# Designing a minibinder against a DUF6916 protein

The target is a DUF6916 domain-containing protein from Roseobacteraceae.

Target sequence: MDIATLTPEQFEPLIGQPVSVATSQGELALTVVSVAPHSGDSRPDAAVRTGFTVTLSGPQSPMLEQGAWEITLPGVGAAALFLSPFDQTDTATRYEIIFN

Starting binder sequence: DKEIEKIVKKVKDFFKKNYGKEAEIVLAQTNIGNSSPEDLQYSLFLLLLVALKVKSIEMYRKVREKVKERFGGMTKLEILKSVLDLFEELKKEQ

Backbone model:
């Protein structure tokens, strides 16, 4: 899978669905929560990929530290992606993956 | 623009040299060469997370806010020049 060419349209069908993260303790499932384009905008004539952020939710524990993790996206493929926890509640940890 | 391309290459080379595999993954996830000024800020945010070895949610949020504060309203060229200075400073403190 070529991460430089991933699109928000590849992630949109996964909203509400689990993706698998390979850890030293086995696989951890994260649920895709949203796919949000940056700037919320159109680039009328631009041929350049619009940036976007994928938000994911997982169990409160374990929390995956920020870094590159091997993630399997059903129907898309697997790759190492830079994943960052940005919020944690009593019940969940949320992560972002940012693409441009 | 050739000046932008030269600085982009310097930024990419600096990150690959100093931060290894994680920098290469972030550079593949992002496109600092063809980005708008806003998208460039997201790319630099991720590169700063790598450089500072951010481990906590609190620090993640502080870095994100600082990027918006420092680079908001800047042109692409201004941001790229400023980022090289910032990263050279970070290297000295390591």
């Amino acid at each position: 899978m070529d991460i430089a060419t991933l699109t928000p349209e590849q992630f949109e069908p996964l909203i509400g669905q689990p993706v698998s993260v390979a850890t030293s303790q086995g696989e951890l499932a994260l649920t895709v929560v949203s796919v949000a384009p940056h700037s919320g905008d159109s680039r009328p004539d631009a041929a350049v990929r619009t940036g976007f952020t994928v938000t994911l939710s997982g169990p409160q524990s374990p929390m995956l530290e920020q870094g590159a993790w091997e993630i399997t996206l059903p129907g898309v493929g697997a790759a190492a992606l830079f994943l960052s926890p940005f919020d944690q509640t009593d019940t969940a940890t949320r992560y972002e993956i940012i693409f441009n | 623009d050739k000046e932008i391309e030269k600085i982009v290459k310097k930024v990419k080379d600096f990150f690959k040299k100093n931060y290894g595999k994680e920098a290469e993954i972030v550079l593949a996830q992002t496109n600092i060469g063809n980005s708008s000024p806003e998208d460039l800020q997201y790319s630099l945010f991720l590169l700063l997370l790598v450089a500072l070895k951010v481990k906590s949610i609190e620090m993640y949020r502080k870095v994100r806010e600082k990027v918006k504060e420092r680079f908001g309203g800047m042109t692409k060229l201004e941001i790229l020049k400023s980022v090289l200075d910032l990263f050279e400073e970070l290297k000295k403190e390591q």

All structures and outcomes here are computed predictions, and none is confirmed by experiment.

## 1. Tyrosine 60 to phenylalanine

Binder Tyr60, in helix 4, lies against target Ser84 and Phe86 and hydrogen bonds to Glu96. What happens when phenylalanine takes its place?

The mutant ranks about level with the starting sequence, which remains the working design. The ring still rests on Ser84 and Phe86, but the bond to Glu96 is gone, suggesting that the hydroxyl adds little.

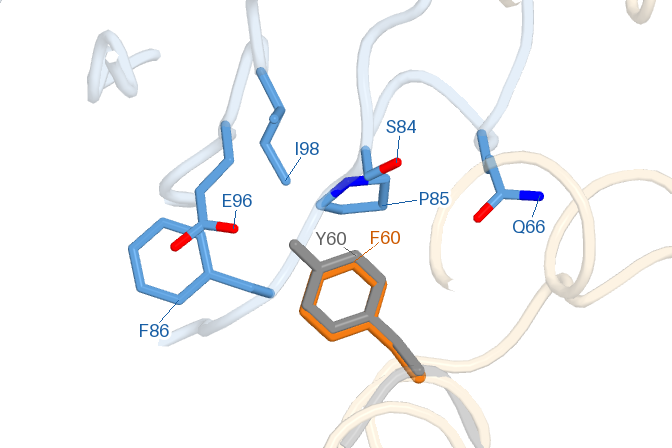
Tyrosine 60 to phenylalanine, with the old side chain in gray, the new one in orange, and target residues including Ser84, Phe86 and Glu96 in blue. The close-ups each come from a single predicted structure, whose polar contacts are dashed; the text counts only contacts that most of the models share.

## 2. Tyrosine 42 to asparagine

In helix 3, binder Tyr42 touches target His38 and Ile98. How does a small, polar asparagine compare?

The ranking hardly moves, and tyrosine stays. Asn42 gives up Ile98 and hydrogen bonds to His38, so a polar contact may be making up for lost packing.

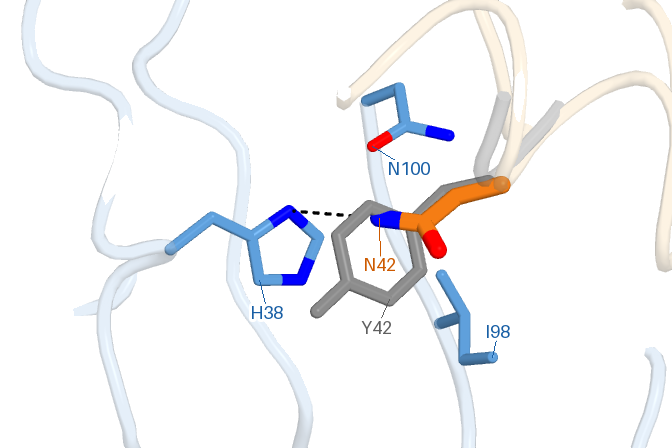
Tyrosine 42 to asparagine, beside target His38, Ile98 and Asn100.

## 3. Tyrosine 42 to tryptophan

What if binder Tyr42, resting on target His38 and Ile98, becomes the larger tryptophan?

This mutant ties with the working design and is set aside. Trp42 meets the same two residues, so the extra ring surface apparently offers no advantage.

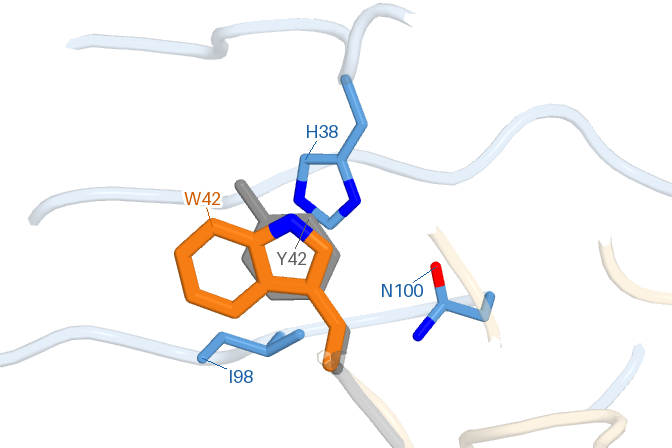
Tyrosine 42 to tryptophan, with target His38, Ile98 and Asn100.

## 4. Asparagine 31 to glutamine

Binder loop residue Asn31 only grazes target Asn100. What does lengthening it to glutamine do?

It makes no real difference to the ranking and is not kept. Gln31 settles against Asn100, but that added contact seems to be worth little.

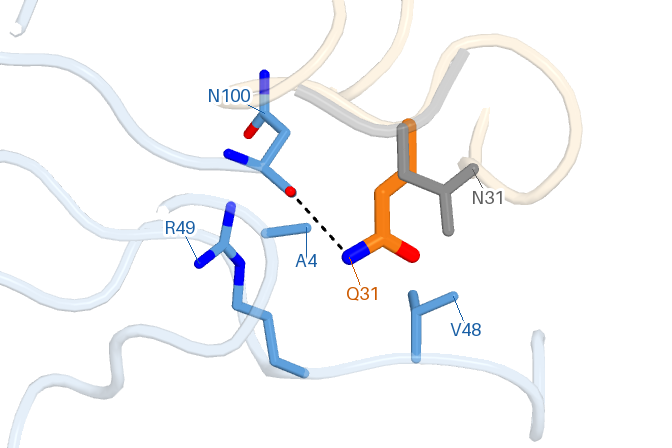
Asparagine 31 to glutamine, near target Val48, Arg49 and Asn100.

## 5. Asparagine 31 to serine

How does the design fare if binder Asn31, in faint contact with target Asn100, is shortened to serine?

It ranks much as before, so asparagine remains. Ser31 and Asn100 form a hydrogen bond between their backbones, while binder Asn34 loses touch with target Val48. The gain and loss may cancel.

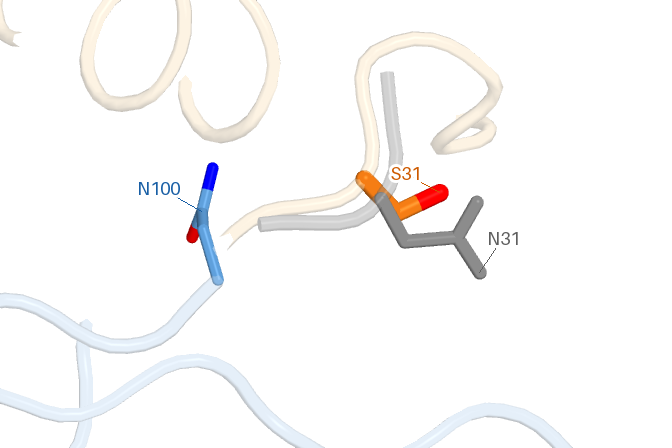
Asparagine 31 to serine, next to target Asn100.

## 6. Tyrosine 42 to isoleucine

Binder Tyr42 presents an aromatic ring to target His38 and Ile98. What follows when a branched, aliphatic isoleucine replaces it?

The mutant ranks better and becomes the working design. Ile42 touches the same pair, and binder Phe45 loses its contact with target Ile98. The contacts alone do not explain the gain, though a compact hydrophobic side chain may fit more comfortably against this strand.

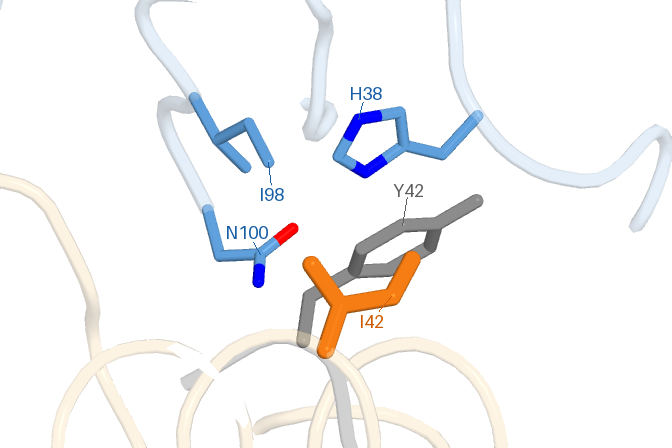
Tyrosine 42 to isoleucine, beside target His38, Ile98 and Asn100.

## 7. Isoleucine 57 to histidine

Binder Ile57, in helix 4, lies along target Pro85, Phe86, Asp87 and Gln88. How does histidine do on this strand?

It ranks worse, and isoleucine stays. His57 reaches only Phe86 and Asp87, so the more polar ring probably covers the patch less well. Elsewhere, binder Asp39 gains a salt bridge to target Arg43, and binder Glu22 loses a hydrogen bond to the backbone of target Ala68.

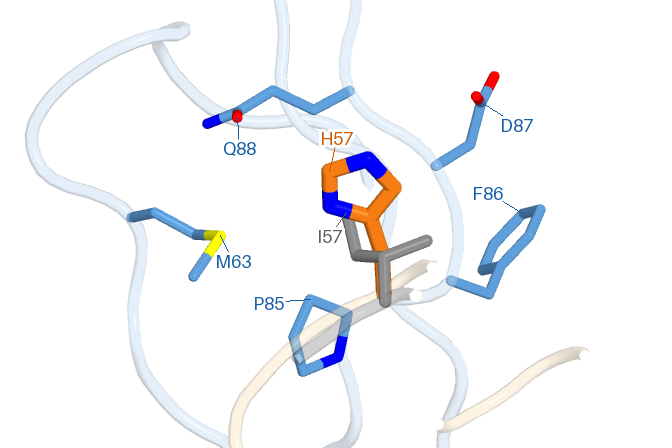
Isoleucine 57 to histidine, with target Met63 and Pro85 through Gln88.

## 8. Asparagine 34 to arginine

From a binder loop, Asn34 leans on target Val48. What is the effect of a long, positively charged arginine?

The ranking is essentially unchanged, and the mutation is dropped. Arg34 also leans on Val48 and forms no salt bridge, which may be why its charge brings no benefit.

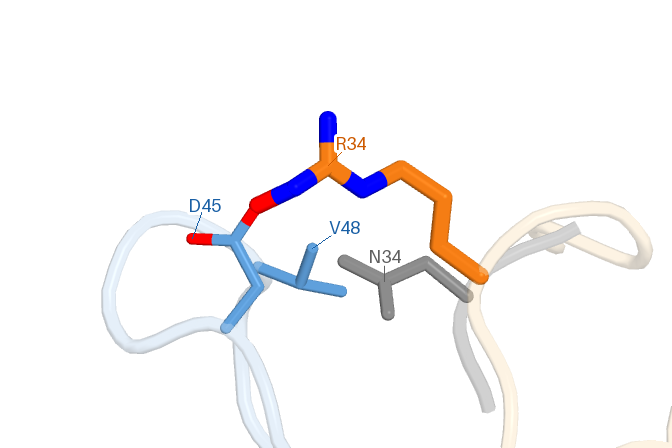
Asparagine 34 to arginine, near target Asp45 and Val48.

## 9. Asparagine 34 to proline

Proline restricts the backbone. What happens when it replaces binder Asn34, against target Val48?

The result is another tie, leaving asparagine in place. Pro34 lets go of Val48 and just brushes target Pro44, while several contacts elsewhere come and go. The Val48 contact appears dispensable.

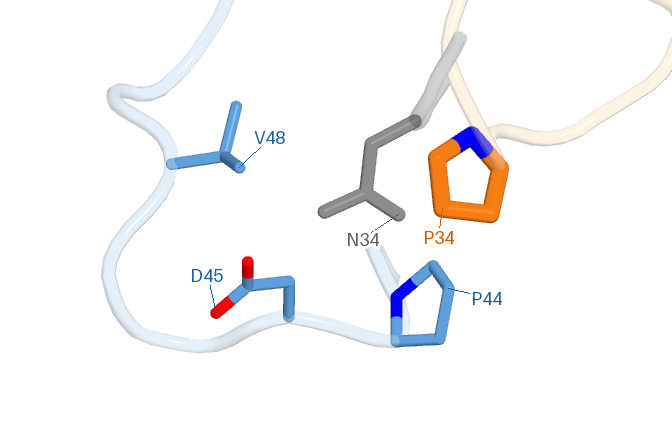
Asparagine 34 to proline, near target Pro44, Asp45 and Val48.

## 10. Isoleucine 57 to phenylalanine

Binder Ile57 spans target Pro85 through Gln88. How does a bulkier hydrophobic residue, phenylalanine, compare?

The two rank about equally, and isoleucine is retained. Phe57 keeps the whole stretch and adds target Met63, though binder contacts with target Gln66 and Ala68 are lost elsewhere. Set beside histidine, this suggests that nonpolar coverage matters more than exact shape.

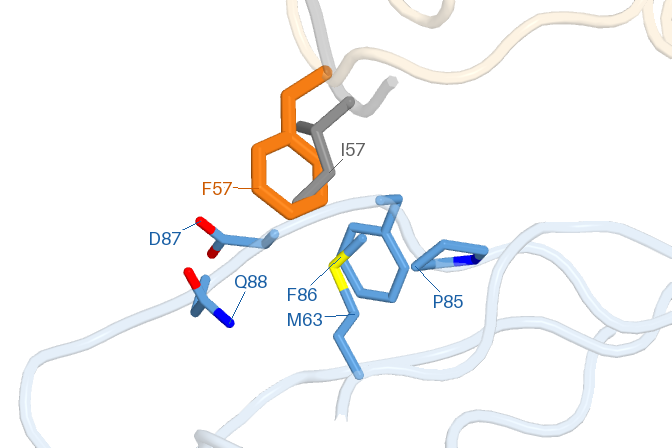
Isoleucine 57 to phenylalanine, with target Met63 and Pro85 through Gln88.

## 11. Tyrosine 60 to arginine

Binder Tyr60 rests on target Ser84 and Phe86 and hydrogen bonds to Glu96. What does arginine do here?

Arginine ranks better and joins Ile42 in the working design. Arg60 preserves the packing, hydrogen bonds to Ser84 and forms a salt bridge with Glu96, although binder Arg61 loses its links to target Phe86 and Asp87. Since removing the tyrosine hydroxyl changes little, the gain likely comes from the charge pairing and the new hydrogen bond.

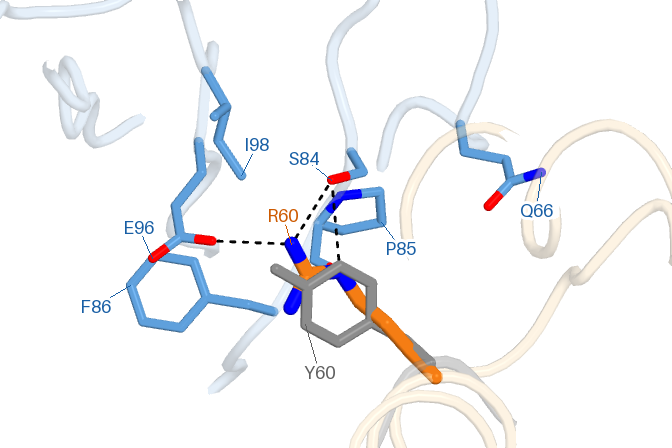
Tyrosine 60 to arginine, among target residues including Ser84, Phe86 and Glu96.

## 12. Isoleucine 57 to lysine

The target stretch under binder Ile57, Pro85 through Gln88, includes the acidic Asp87. How does a positively charged lysine fare there?

The mutant ranks worse and is discarded. Lys57 makes a salt bridge with Asp87 but gives up the packing along the strand. An ion pair apparently cannot replace that nonpolar coverage.

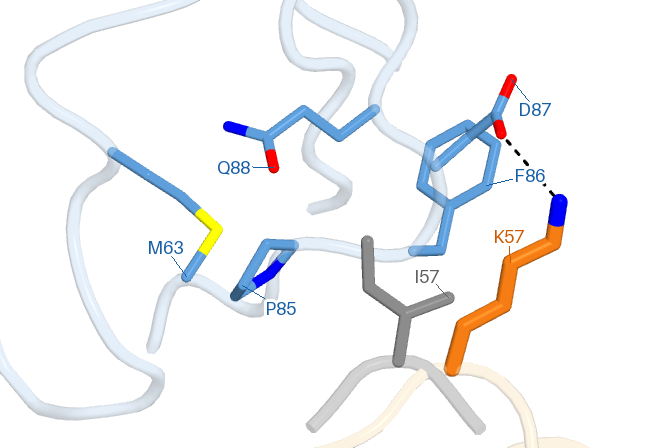
Isoleucine 57 to lysine, with target Met63 and Pro85 through Gln88.

## 13. Glycine 72 to alanine

Binder Gly72 sits in a loop and has no lasting contact with the target. What comes of adding a methyl group?

The design ranks better, so alanine is carried forward. Ala72 has no stable target partner either, leaving the gain unexplained by contacts. Alanine allows fewer backbone conformations than glycine and might steady the binder's own fold.

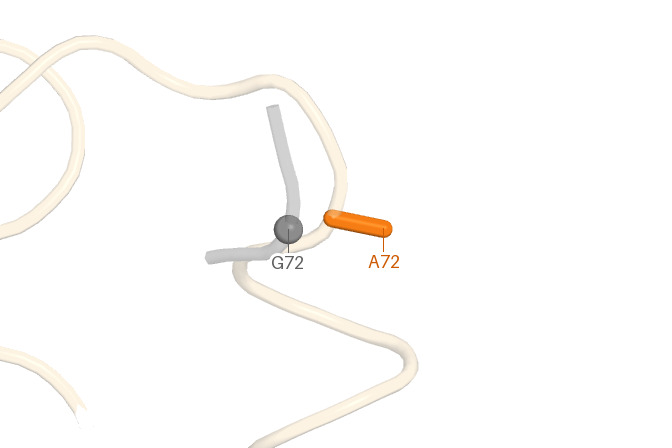
Glycine 72 to alanine, with no target residue close enough to be drawn.

## 14. Arginine 61 to lysine

In the current working design, binder Arg61 of helix 4 again forms a salt bridge with target Asp87. What if lysine supplies the charge?

Little changes in the ranking, and arginine stays. Lys61 loses the bridge and only skims target Phe86, so this ion pair seems to contribute little.

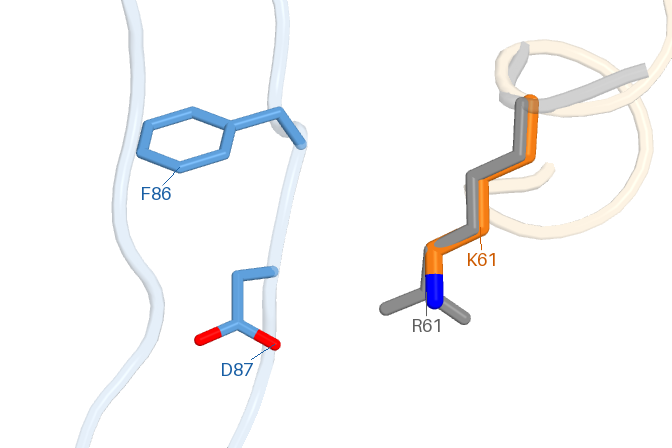
Arginine 61 to lysine, beside target Phe86 and Asp87.

## 15. Isoleucine 42 to leucine

Binder Ile42 now rests on target Ile98 alone. How does its isomer leucine compare?

Leucine ranks worse, so the working design keeps isoleucine. Leu42 touches target His38 instead of Ile98, and binder Glu22 parts from target Gly67. Branching close to the backbone may give isoleucine a particularly good fit. Merely touching Ile98 cannot be the whole story, because tyrosine and tryptophan do so yet rank alongside asparagine, which does not.

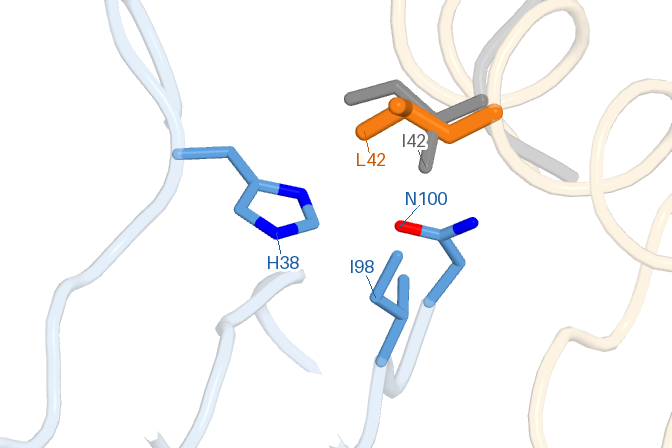
Isoleucine 42 to leucine, beside target His38, Ile98 and Asn100.

## 16. Valine 54 to alanine

Binder loop residue Val54 hydrogen bonds through its backbone to target Gln66. What happens when its side chain is trimmed to alanine?

The result ranks worse, and valine is retained. Ala54 makes the same backbone bond, so the contacts offer no explanation. Valine's bulk may help hold the loop in shape.

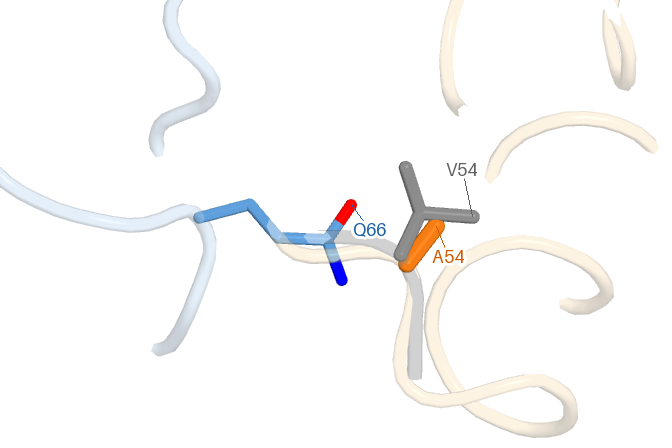
Valine 54 to alanine, next to target Gln66.

## 17. Asparagine 34 to aspartate

Binder Asn34 still touches target Val48. What does the similarly shaped but negative aspartate do?

It leaves the ranking about where it is and is not adopted. Asp34 has only glancing contact with target Ala47, Val48 and Arg49, and binder Gln29 loses its backbone hydrogen bond to Arg49. As with arginine and proline, the position appears tolerant.

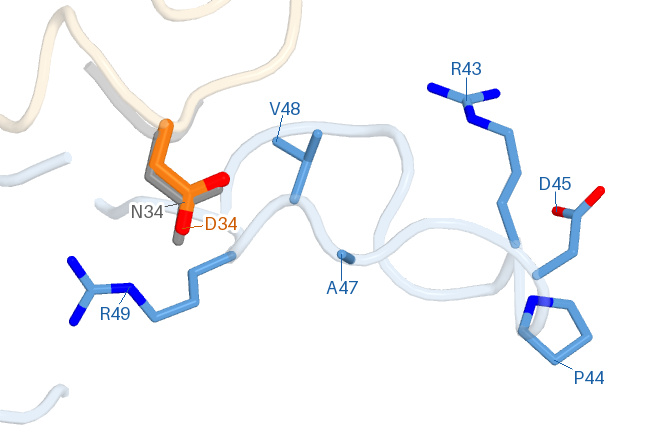
Asparagine 34 to aspartate, near target residues including Ala47, Val48 and Arg49.

## 18. Serine 36 to asparagine

Binder Ser36, in a loop, lightly brushes target Ser42 and Arg43. How does the larger asparagine fare?

The mutant ranks on a par with the working design, which keeps serine. Asn36 only grazes target Gly40, Asp41 and Ser42, so this position is probably too peripheral for the swap to matter.

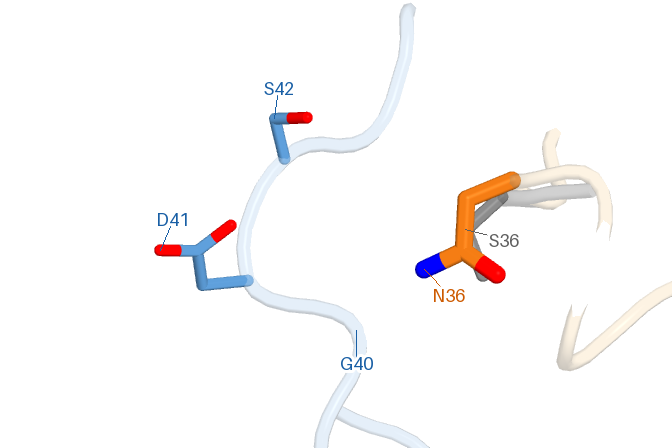
Serine 36 to asparagine, near target Gly40, Asp41 and Ser42.

## What this target wants from a binder

The best design combines tyrosine 42 to isoleucine, tyrosine 60 to arginine and glycine 72 to alanine. It ranks far better than the start, and its interface is predicted with confidence.

Final binder sequence: DKEIEKIVKKVKDFFKKNYGKEAEIVLAQTNIGNSSPEDLQISLFLLLLVALKVKSIEMRRKVREKVKERFAGMTKLEILKSVLDLFEELKKEQ

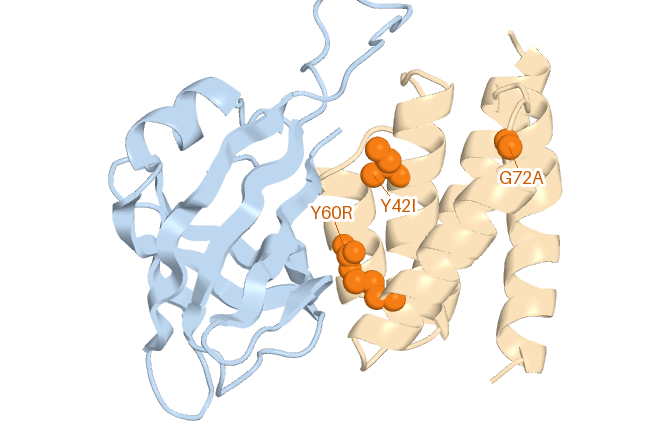
The whole final complex, with the target in pale blue, the binder in pale orange and the side chains that differ from the start as orange spheres.

The modelled interface centers on the target's strands. Binder Ile25, Val26, Leu46 and Val50 gather on target Phe82, while binder Gln29 hydrogen bonds to the backbones of target Phe82, Ile98 and Asn100. Binder Asp39 and Ser43 also hold Asn100. None of these positions is mutated, so their importance is inferred from the structure alone.

Among the binder positions tested, the predictions favor isoleucine at 42 against target Ile98, and a hydrophobic isoleucine or phenylalanine at 57 along target Pro85 through Gln88. At 60 they favor arginine, which pairs with target Glu96 while still covering Phe86. They also prefer valine to alanine at 54 and alanine to glycine at 72, possibly for the sake of the binder's own shape.

The predictions disfavor leucine at 42 and histidine or lysine at 57, and are largely indifferent to the mutations tried at 31, 34, 36 and 61. On this surface, a new salt bridge appears to help when the packing is preserved, and a mutation that trades packing for one is best avoided.